User: The target is a VapC family toxin of a type II toxin-antitoxin system from Actinomycetes: MAGRRVAGDGTLVLDSEGLSKLVSGDARARSYLEIARGRRARVVVSAITLTEVLRGGAGDVLVHRVLSRIAIVPVSAEIARAAGELLGATGLSGHRCAIDAVVAATALDLARPVVILTSDPDDLNQLVDEPERPKHERVVVRHV
The starting nanobody, numbered sequentially, is: EVQLVESGGGLVQAGGSLRLSCVASGITIKDDDMAWYRQPPGNERDWVATIFSDVPIYADSVKGRFTVSRDNAKNTLYLQMNSLEPEDTATYYCWDIDKEIWGQGTLVTVSS

This is the structural model for those sequences.
Amino acid sequence: MAGRRVAGDGTLVLDSEGLSKLVSGDARARSYLEIARGRRARVVVSAITLTEVLRGGAGDVLVHRVLSRIAIVPVSAEIARAAGELLGATGLSGHRCAIDAVVAATALDLARPVVILTSDPDDLNQLVDEPERPKHERVVVRHV
Amino acid sequence: EVQLVESGGGLVQAGGSLRLSCVASGITIKDDDMAWYRQPPGNERDWVATIFSDVPIYADSVKGRFTVSRDNAKNTLYLQMNSLEPEDTATYYCWDIDKEIWGQGTLVTVSS
């Protein structure tokens, strides 16, 4: 099964800050990537995150190097609708939190267990909250 | 003062066993993601094992031979290393991921 990522062993999702921390070699971010690799989890970013981290210049080289080893998940109409519903349910500002909502909606739709790496966990924690789901199945946010 | 202190390293013959301890002081580790790393002589530091949300996870090279565990009453992380091979020779470090604290390391030498 050359090239196959092991589904069902979970997913690691990087938002823009999580990705930036990996690019810069942050020890916490590297630790979580190593955990994901040891679990044979899929490592992904939302396509929306690319708008935050790429600018088309020489600074993108290190970002492209990291991106070459991870999957990019497109933002479908279904994901966008789900993100809007999360904003409505949480009361978070659509203008301020739209990108976080897309990341959250993407994470909630991915193979569990799901971990999100971010430097600003508060809004993502609200957006992914699933109090009715068993604790071990929930999307988890880790601050880096 | 906050610190992690590893102990239990030493010289051991191939096939032997060692148990490493990482004692935390000034912090409580029971809710933290904790890891063991090792640095072979002249090489980069490599990941060995992690307790993540109380689930142990291992690098492929140590699966089945090493066991990571935590004793919350003693505020201590352990690494039980069995069936040691010369390639396991390294300085072993404890890492508290949540608090970003490294230990000072303990040397393990596995002789053939």
């Amino acid at each position: 099964m050359a090239g196959r990522r092991v589904a069902g062993d979970g997913t690691l999702v990087l938002d823009s800050e999580g990705l930036s921390k990996l690019v810069s070699g942050d020890a916490r971010a590297r630790s979580y990537l190593e955990i994901a690799r040891g679990r044979r989890a899929r490592v992904v970013v939302s396509a929306i995150t690319l708008t935050e981290v790429l600018r088309g210049g020489a600074g993108d080289v290190l970002v492209h190097r990291v991106l070459s080893r991870i999957a990019i998940v497109p933002v479908s109409a279904e994901i966008a609708r789900a993100a809007g519903e999360l904003l409505g349910a949480t009361g978070l500002s659509g203008h301020r939190c739209a990108i976080d909502a897309v990341v959250a909606a993407t994470a909630l739709d991915l193979a569990r267990p799901v971990v999100i790496l971010t430097s600003d966990p508060d809004d993502l924690n609200q957006l992914v909250d699933e109090p009715e789901r068993p604790k071990h199945e929930r999307v988890v946010v880790r601050h880096v | 003062e906050v610190q992690l202190v590893e102990s239990g390293g030493g010289l051991v013959q191939a096939g032997g066993s060692l148990r490493l301890s990482c004692v935390a002081s000034g912090i409580t580790i029971k809710d933290d993601d904790m890891a063991w790393y090792r640095q072979p002589p002249g090489n980069e530091r490599d990941w060995v094992a992690t307790i993540f949300s109380d689930v142990p996870i291992y690098a492929d090279s140590v699966k089945g031979r090493f066991t990571v565990s935590r004793d919350n009453a003693k505020n201590t992380l352990y690494l039980q290393m069995n069936s040691l091979e010369p390639e396991d020779t390294a300085t072993y470090y404890c890492w508290d991921i949540d608090k970003e604290i490294w230990g000072q390391g303990t040397l393990v030498t596995v002789s053939s």
How does it sit?

Advisor: All structures and binding changes here are a model's predictions, not observations. The nanobody's CDR3 lies against the target helix bearing Arg28, Ser31 and Tyr32. CDR2 covers the target's Ile35, Arg39 and Val115, while Asp33 in CDR1 pairs with the target's Arg142. From the framework, Tyr37, Trp47 and Asp60 meet the target's Glu34, Gly38 and Arg40, respectively.

User: What does changing the nanobody's isoleucine 97 to leucine do?

Advisor: Ile97 packs against the target's Ser31 and Tyr32, and its backbone hydrogen-bonds to Arg28. The substitution is predicted to impair binding. Leucine keeps only the Tyr32 contact, suggesting that isoleucine's branching near the backbone fits this helix better.

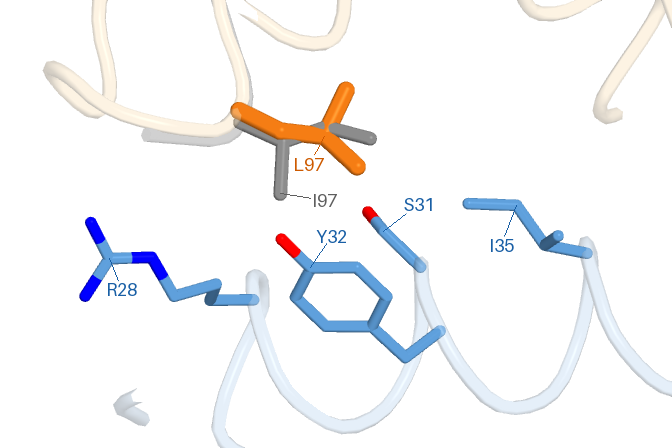
Isoleucine 97 to leucine near Arg28, Ser31, Tyr32 and Ile35, with the old side chain gray, the new orange and target residues blue. Throughout, dashed lines are the polar contacts of just the one model drawn; the discussion ignores those that don't recur across predictions.

User: And glutamate 100 to glutamine?

Advisor: Glu100 rests on the target's Arg28, close to the like-charged Asp26. This variant comes out behind in the prediction. Glutamine touches Ala27 and Arg28, while the binder's Ile97 loses Ser31. A negative charge beside Arg28 may be worth the repulsion from Asp26.

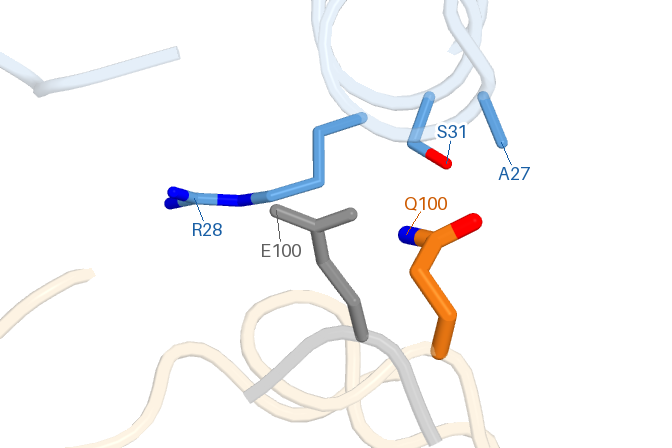
Glutamate 100 to glutamine, with the target's Ala27, Arg28 and Ser31.

User: What about isoleucine 97 to alanine?

Advisor: Against the starting design, with Ile97 contacting the target's Arg28, Ser31 and Tyr32, this variant is far inferior by the score. No reliable binding arrangement emerges, but a methyl group probably leaves too much of that surface uncovered.

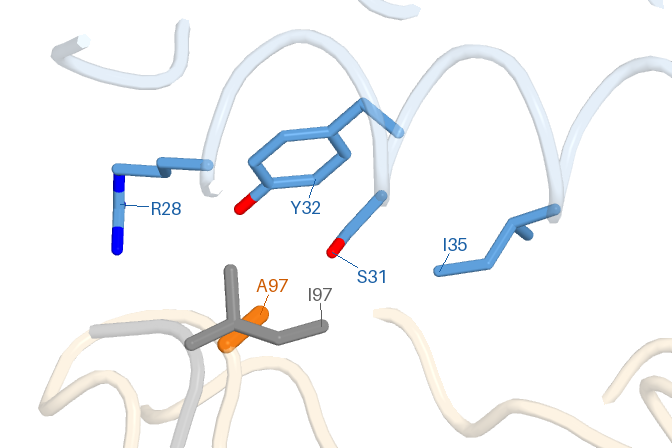
Isoleucine 97 to alanine, beside the target's Arg28, Ser31, Tyr32 and Ile35.

User: How does phenylalanine 52 to leucine fare?

Advisor: Phe52, in CDR2, lies against the target's Tyr32, Ile35 and Val115. The substitution is predicted to improve binding greatly, and this variant becomes the current lead. Leucine only grazes Tyr32, Arg39, Val115 and Arg142, so the contacts do not explain the gain. Perhaps the ring crowds this site.

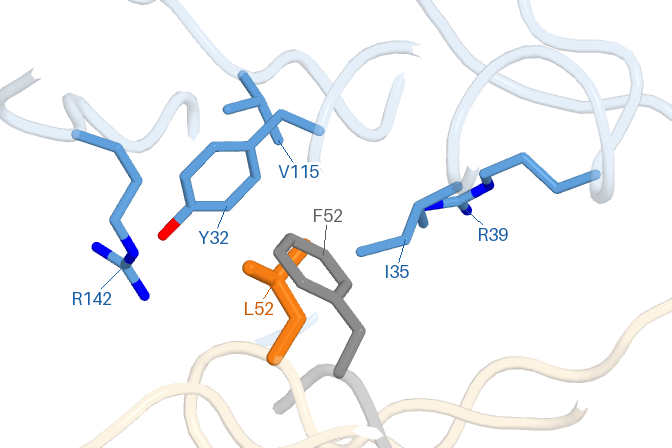
Phenylalanine 52 to leucine, among the target's Tyr32, Ile35, Arg39, Val115 and Arg142.

User: What about serine 53 to alanine?

Advisor: Ser53 hydrogen-bonds to the target's Arg142. The variant comes out ahead in the prediction and takes over as the current lead. Alanine packs against the target's Val140, and the binder's Leu52 settles onto Tyr32 and Val115. A snug nonpolar fit seems to be worth more than the hydrogen bond.

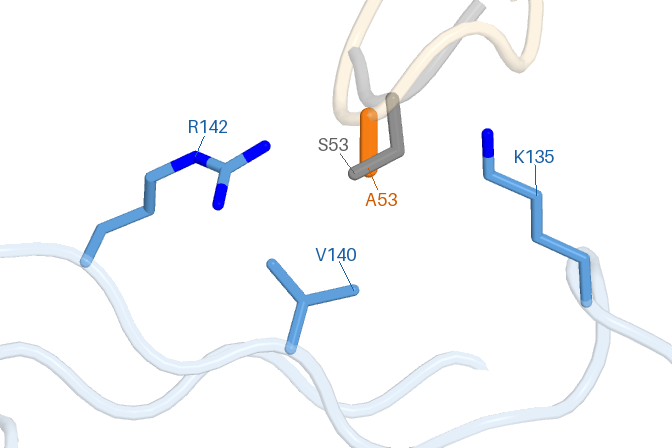
Serine 53 to alanine, near the target's Lys135, Val140 and Arg142.

User: And valine 55 to glutamine?

Advisor: Val55 leans on the target's His136. The variant falls far behind the current lead in the prediction. Glutamine merely brushes His136, and the binder's Leu52 and Ala53 lose Val115 and Val140. A salt bridge from framework Arg45 to the target's Glu34 also goes. In this setting, the substitution appears to unseat CDR2.

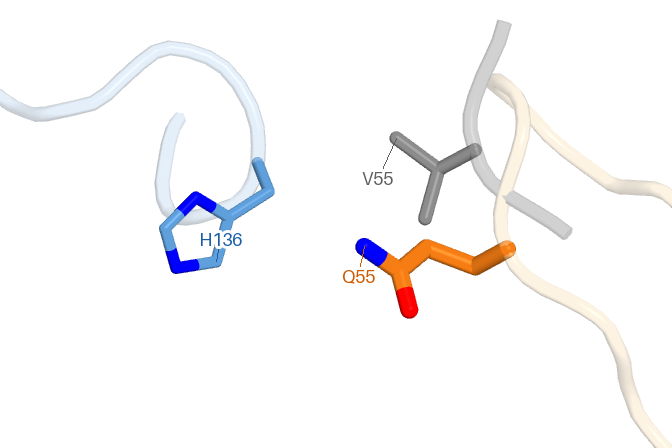
Valine 55 to glutamine, beside the target's His136.

User: What happens with threonine 50 to isoleucine, isoleucine 97 to asparagine and aspartate 98 to asparagine together?

Advisor: Thr50 contacts the target's Ile35, Ile97 covers Arg28, Ser31 and Tyr32, and Asp98 skims Arg28 and Tyr32. The combination is predicted to impair binding severely. Ile50 keeps Ile35, Asn97 hydrogen-bonds to Ser31 and Tyr32, and the Asn98 backbone bonds to Arg28. These bonds may not repay the lost nonpolar packing at 97, though no single substitution can be blamed.

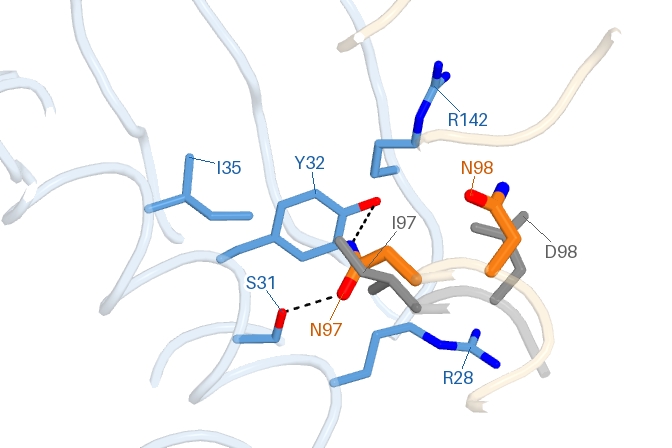
Isoleucine 97 and aspartate 98 to asparagine, with the target's Arg28, Ser31, Tyr32, Ile35 and Arg142.

User: And isoleucine 57 to leucine, tyrosine 58 to tryptophan and aspartate 98 to tyrosine?

Advisor: Ile57 packs against the target's Arg39, which Tyr58 just reaches, and Asp98 lightly touches Arg28 and Tyr32. By the score, this variant is inferior. Positions 57 and 58 keep their contacts, and Tyr98 hydrogen-bonds to Arg142 and, through its backbone, Arg28. However, the binder's Leu52 comes away from Tyr32 and Val115, which may outweigh those additions.

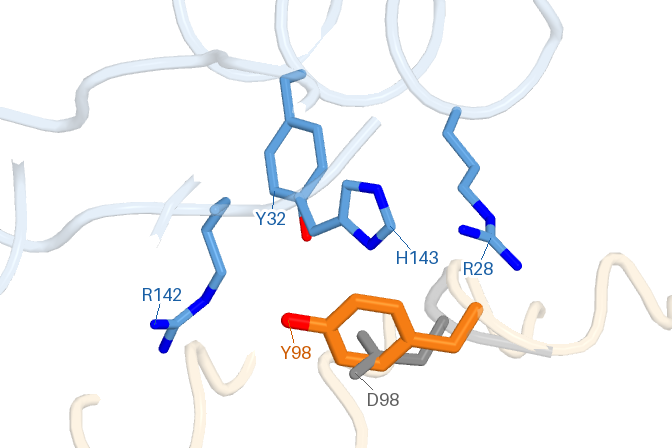
Aspartate 98 to tyrosine, near the target's Arg28, Tyr32, Arg142 and His143.

User: How about aspartate 33 to glutamine, alanine 53 to aspartate and tryptophan 95 to histidine?

Advisor: Asp33 hydrogen-bonds to the target's Tyr32 and forms a salt bridge with Arg142. Ala53 touches Val140, and Trp95 hydrogen-bonds to Ser31. The variant comes out far behind in the prediction, with no dependable placement on the target. Removing the salt bridge or putting a charge against Val140 could each hurt, but the effects cannot be separated.

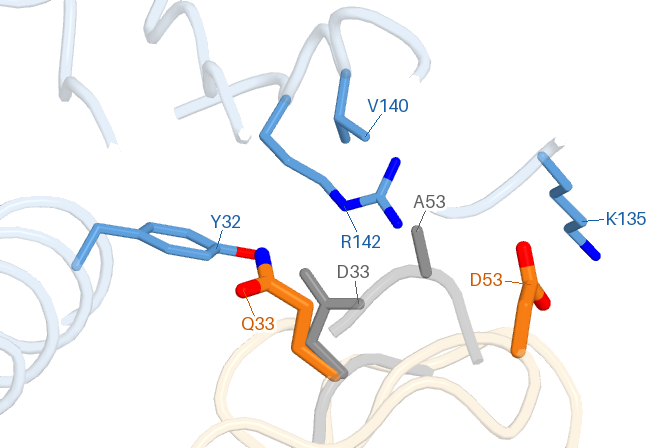
Aspartate 33 to glutamine and alanine 53 to aspartate, overlaid on the current lead's pose near the target's Tyr32, Lys135, Val140 and Arg142.

User: What does leucine 52 to phenylalanine do with Ala53 present?

Advisor: Leu52 sits against the target's Tyr32 and Val115. Restoring the ring is predicted to impair binding sharply. Phenylalanine holds both contacts, but the binder's Ala53 loses Val140 and its Val55 loses His136. The bulkier residue probably pushes the rest of the loop away.

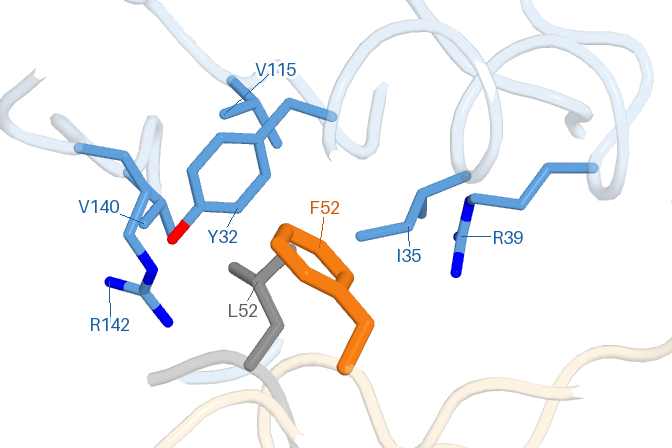
Leucine 52 to phenylalanine, among the target's Tyr32, Ile35, Arg39, Val115, Val140 and Arg142.

User: And alanine 53 to leucine?

Advisor: Ala53 nestles against the target's Val140. This variant is far inferior by the score. Leucine leaves Val140 and only grazes Arg142, while the binder's Leu52 loses Val115. There is likely room here only for a small side chain.

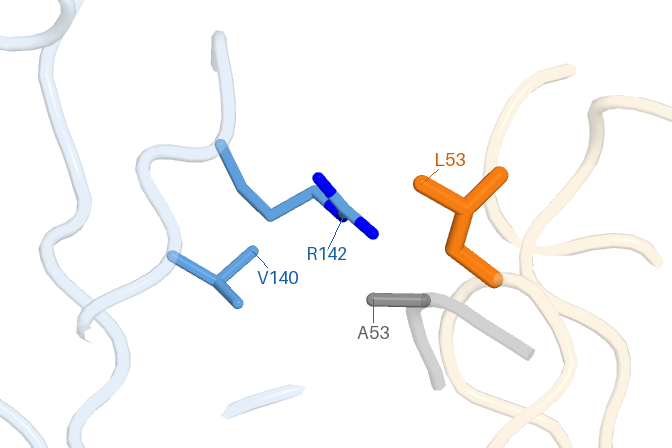
Alanine 53 to leucine, beside the target's Val140 and Arg142.

User: What about aspartate 33 to lysine, isoleucine 57 to leucine and alanine 59 to arginine?

Advisor: Asp33 engages the target's Tyr32 and Arg142, Ile57 rests on Arg39, and Ala59 just reaches Gly38. Together the substitutions are predicted to impair binding heavily, and the model cannot place the nanobody with confidence. Added positive charge facing an arginine-rich surface is a plausible cause, though none is tested alone.

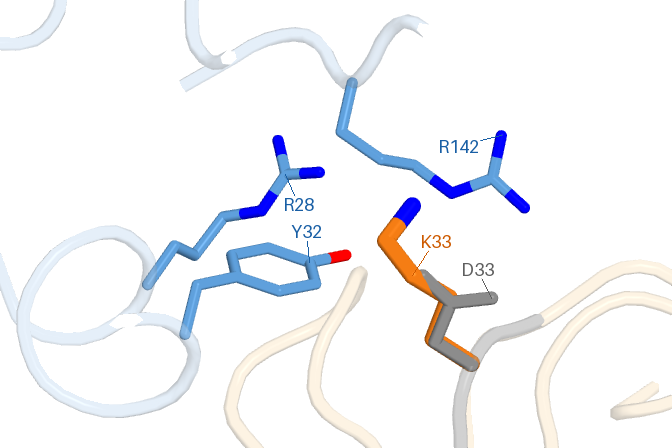
Aspartate 33 to lysine, overlaid on the current lead's pose near the target's Arg28, Tyr32 and Arg142.

User: And aspartate 54 to glycine, valine 55 to glutamine and aspartate 98 to alanine?

Advisor: Asp54 forms a salt bridge with the target's Lys135, Val55 contacts His136, and Asp98 skims Arg28 and Tyr32. The variant is superior by the score and becomes the current lead. Gly54 has no stable target contact, Gln55 packs against His136, and Ala98 brushes Arg28. The binder's Glu100 gains a salt bridge with Arg28 while its Arg45 loses Glu34, but both shifts also occur in losing variants.

Since Gln55 alone fares badly, its effect seems to depend on its companions. Glycine may let the loop flex to accommodate it, but the credit belongs to the set.

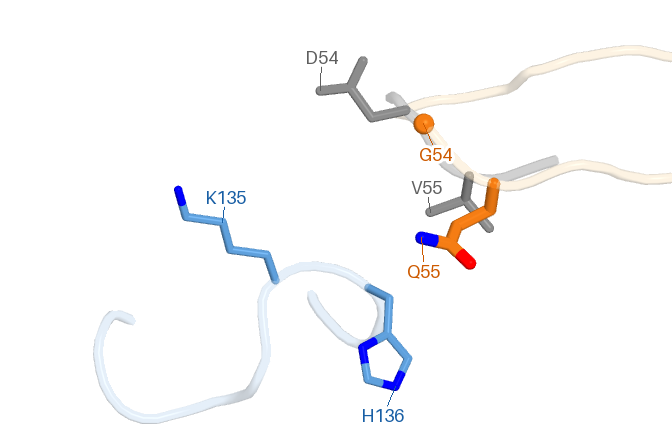
Valine 55 to glutamine and aspartate 54 to glycine, near the target's Lys135 and His136.

User: How does threonine 50 to asparagine fare?

Advisor: Thr50 lies against the target's Ile35. The variant comes out far behind the current lead in the prediction. Asparagine still touches Ile35, so the contacts offer no clear explanation. Its polar amide may suit that hydrophobic neighbor less well than threonine's methyl group does.

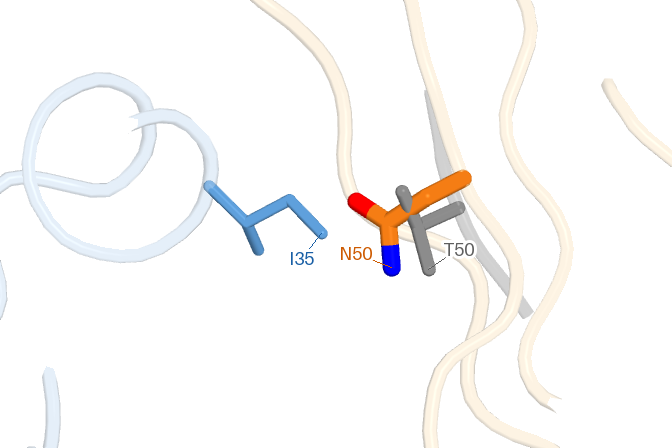
Threonine 50 to asparagine, beside the target's Ile35.

User: And alanine 53 to leucine, now with Gly54 and Gln55 in the loop?

Advisor: Ala53 still contacts the target's Val140. The substitution is again predicted to impair binding greatly. This time leucine does pack against Val140, so loss of that contact cannot account for both results. Excess bulk remains the likelier reason.

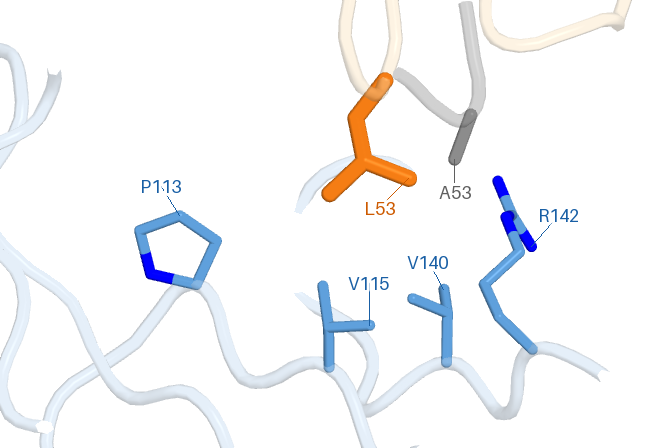
Alanine 53 to leucine, with the target's Pro113, Val115, Val140 and Arg142.

User: Which design is best overall?

Advisor: The best carries phenylalanine 52 to leucine, serine 53 to alanine, aspartate 54 to glycine, valine 55 to glutamine and aspartate 98 to alanine. It comes out far ahead of the start in the prediction, with a confidently modelled interface.

Its sequence is: EVQLVESGGGLVQAGGSLRLSCVASGITIKDDDMAWYRQPPGNERDWVATILAGQPIYADSVKGRFTVSRDNAKNTLYLQMNSLEPEDTATYYCWDIAKEIWGQGTLVTVSS

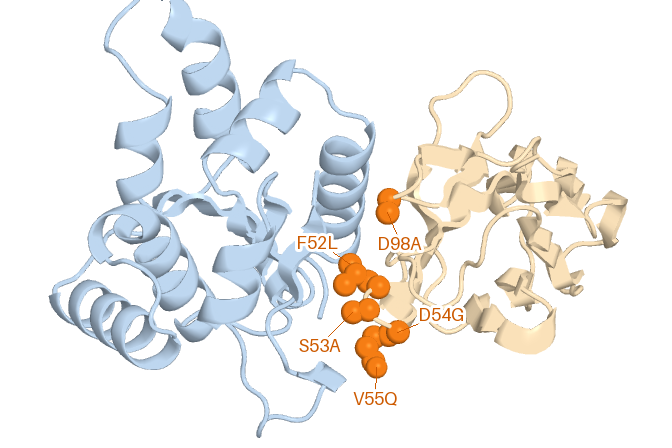
The final complex, with the target pale blue, the binder pale orange and side chains that differ from the start as orange spheres.

User: What does this target want from a binder?

Advisor: The predictions favor compact nonpolar side chains on the binder: leucine at 52 against Tyr32 and Val115, alanine at 53 against Val140, isoleucine at 97 along Arg28, Ser31 and Tyr32, and threonine's methyl at 50 against Ile35. Around these, the binder's Asp33, Asp60 and Glu100 pair with the target's Arg142, Arg40 and Arg28, although only Glu100 is tested alone. The binder's Trp47, Ile57 and Trp95 add further packing. Glutamine at 55 is favored only in the variant that also has Gly54 and Ala98.

The predictions argue against a ring at 52, bulk at 53, asparagine at 50, shrinking or reshaping Ile97, neutralizing Glu100 and, less certainly, adding positive charge. Extra hydrogen bonds appear to be a poor trade when they cost the close fit around the target's Tyr32, Val115 and Val140.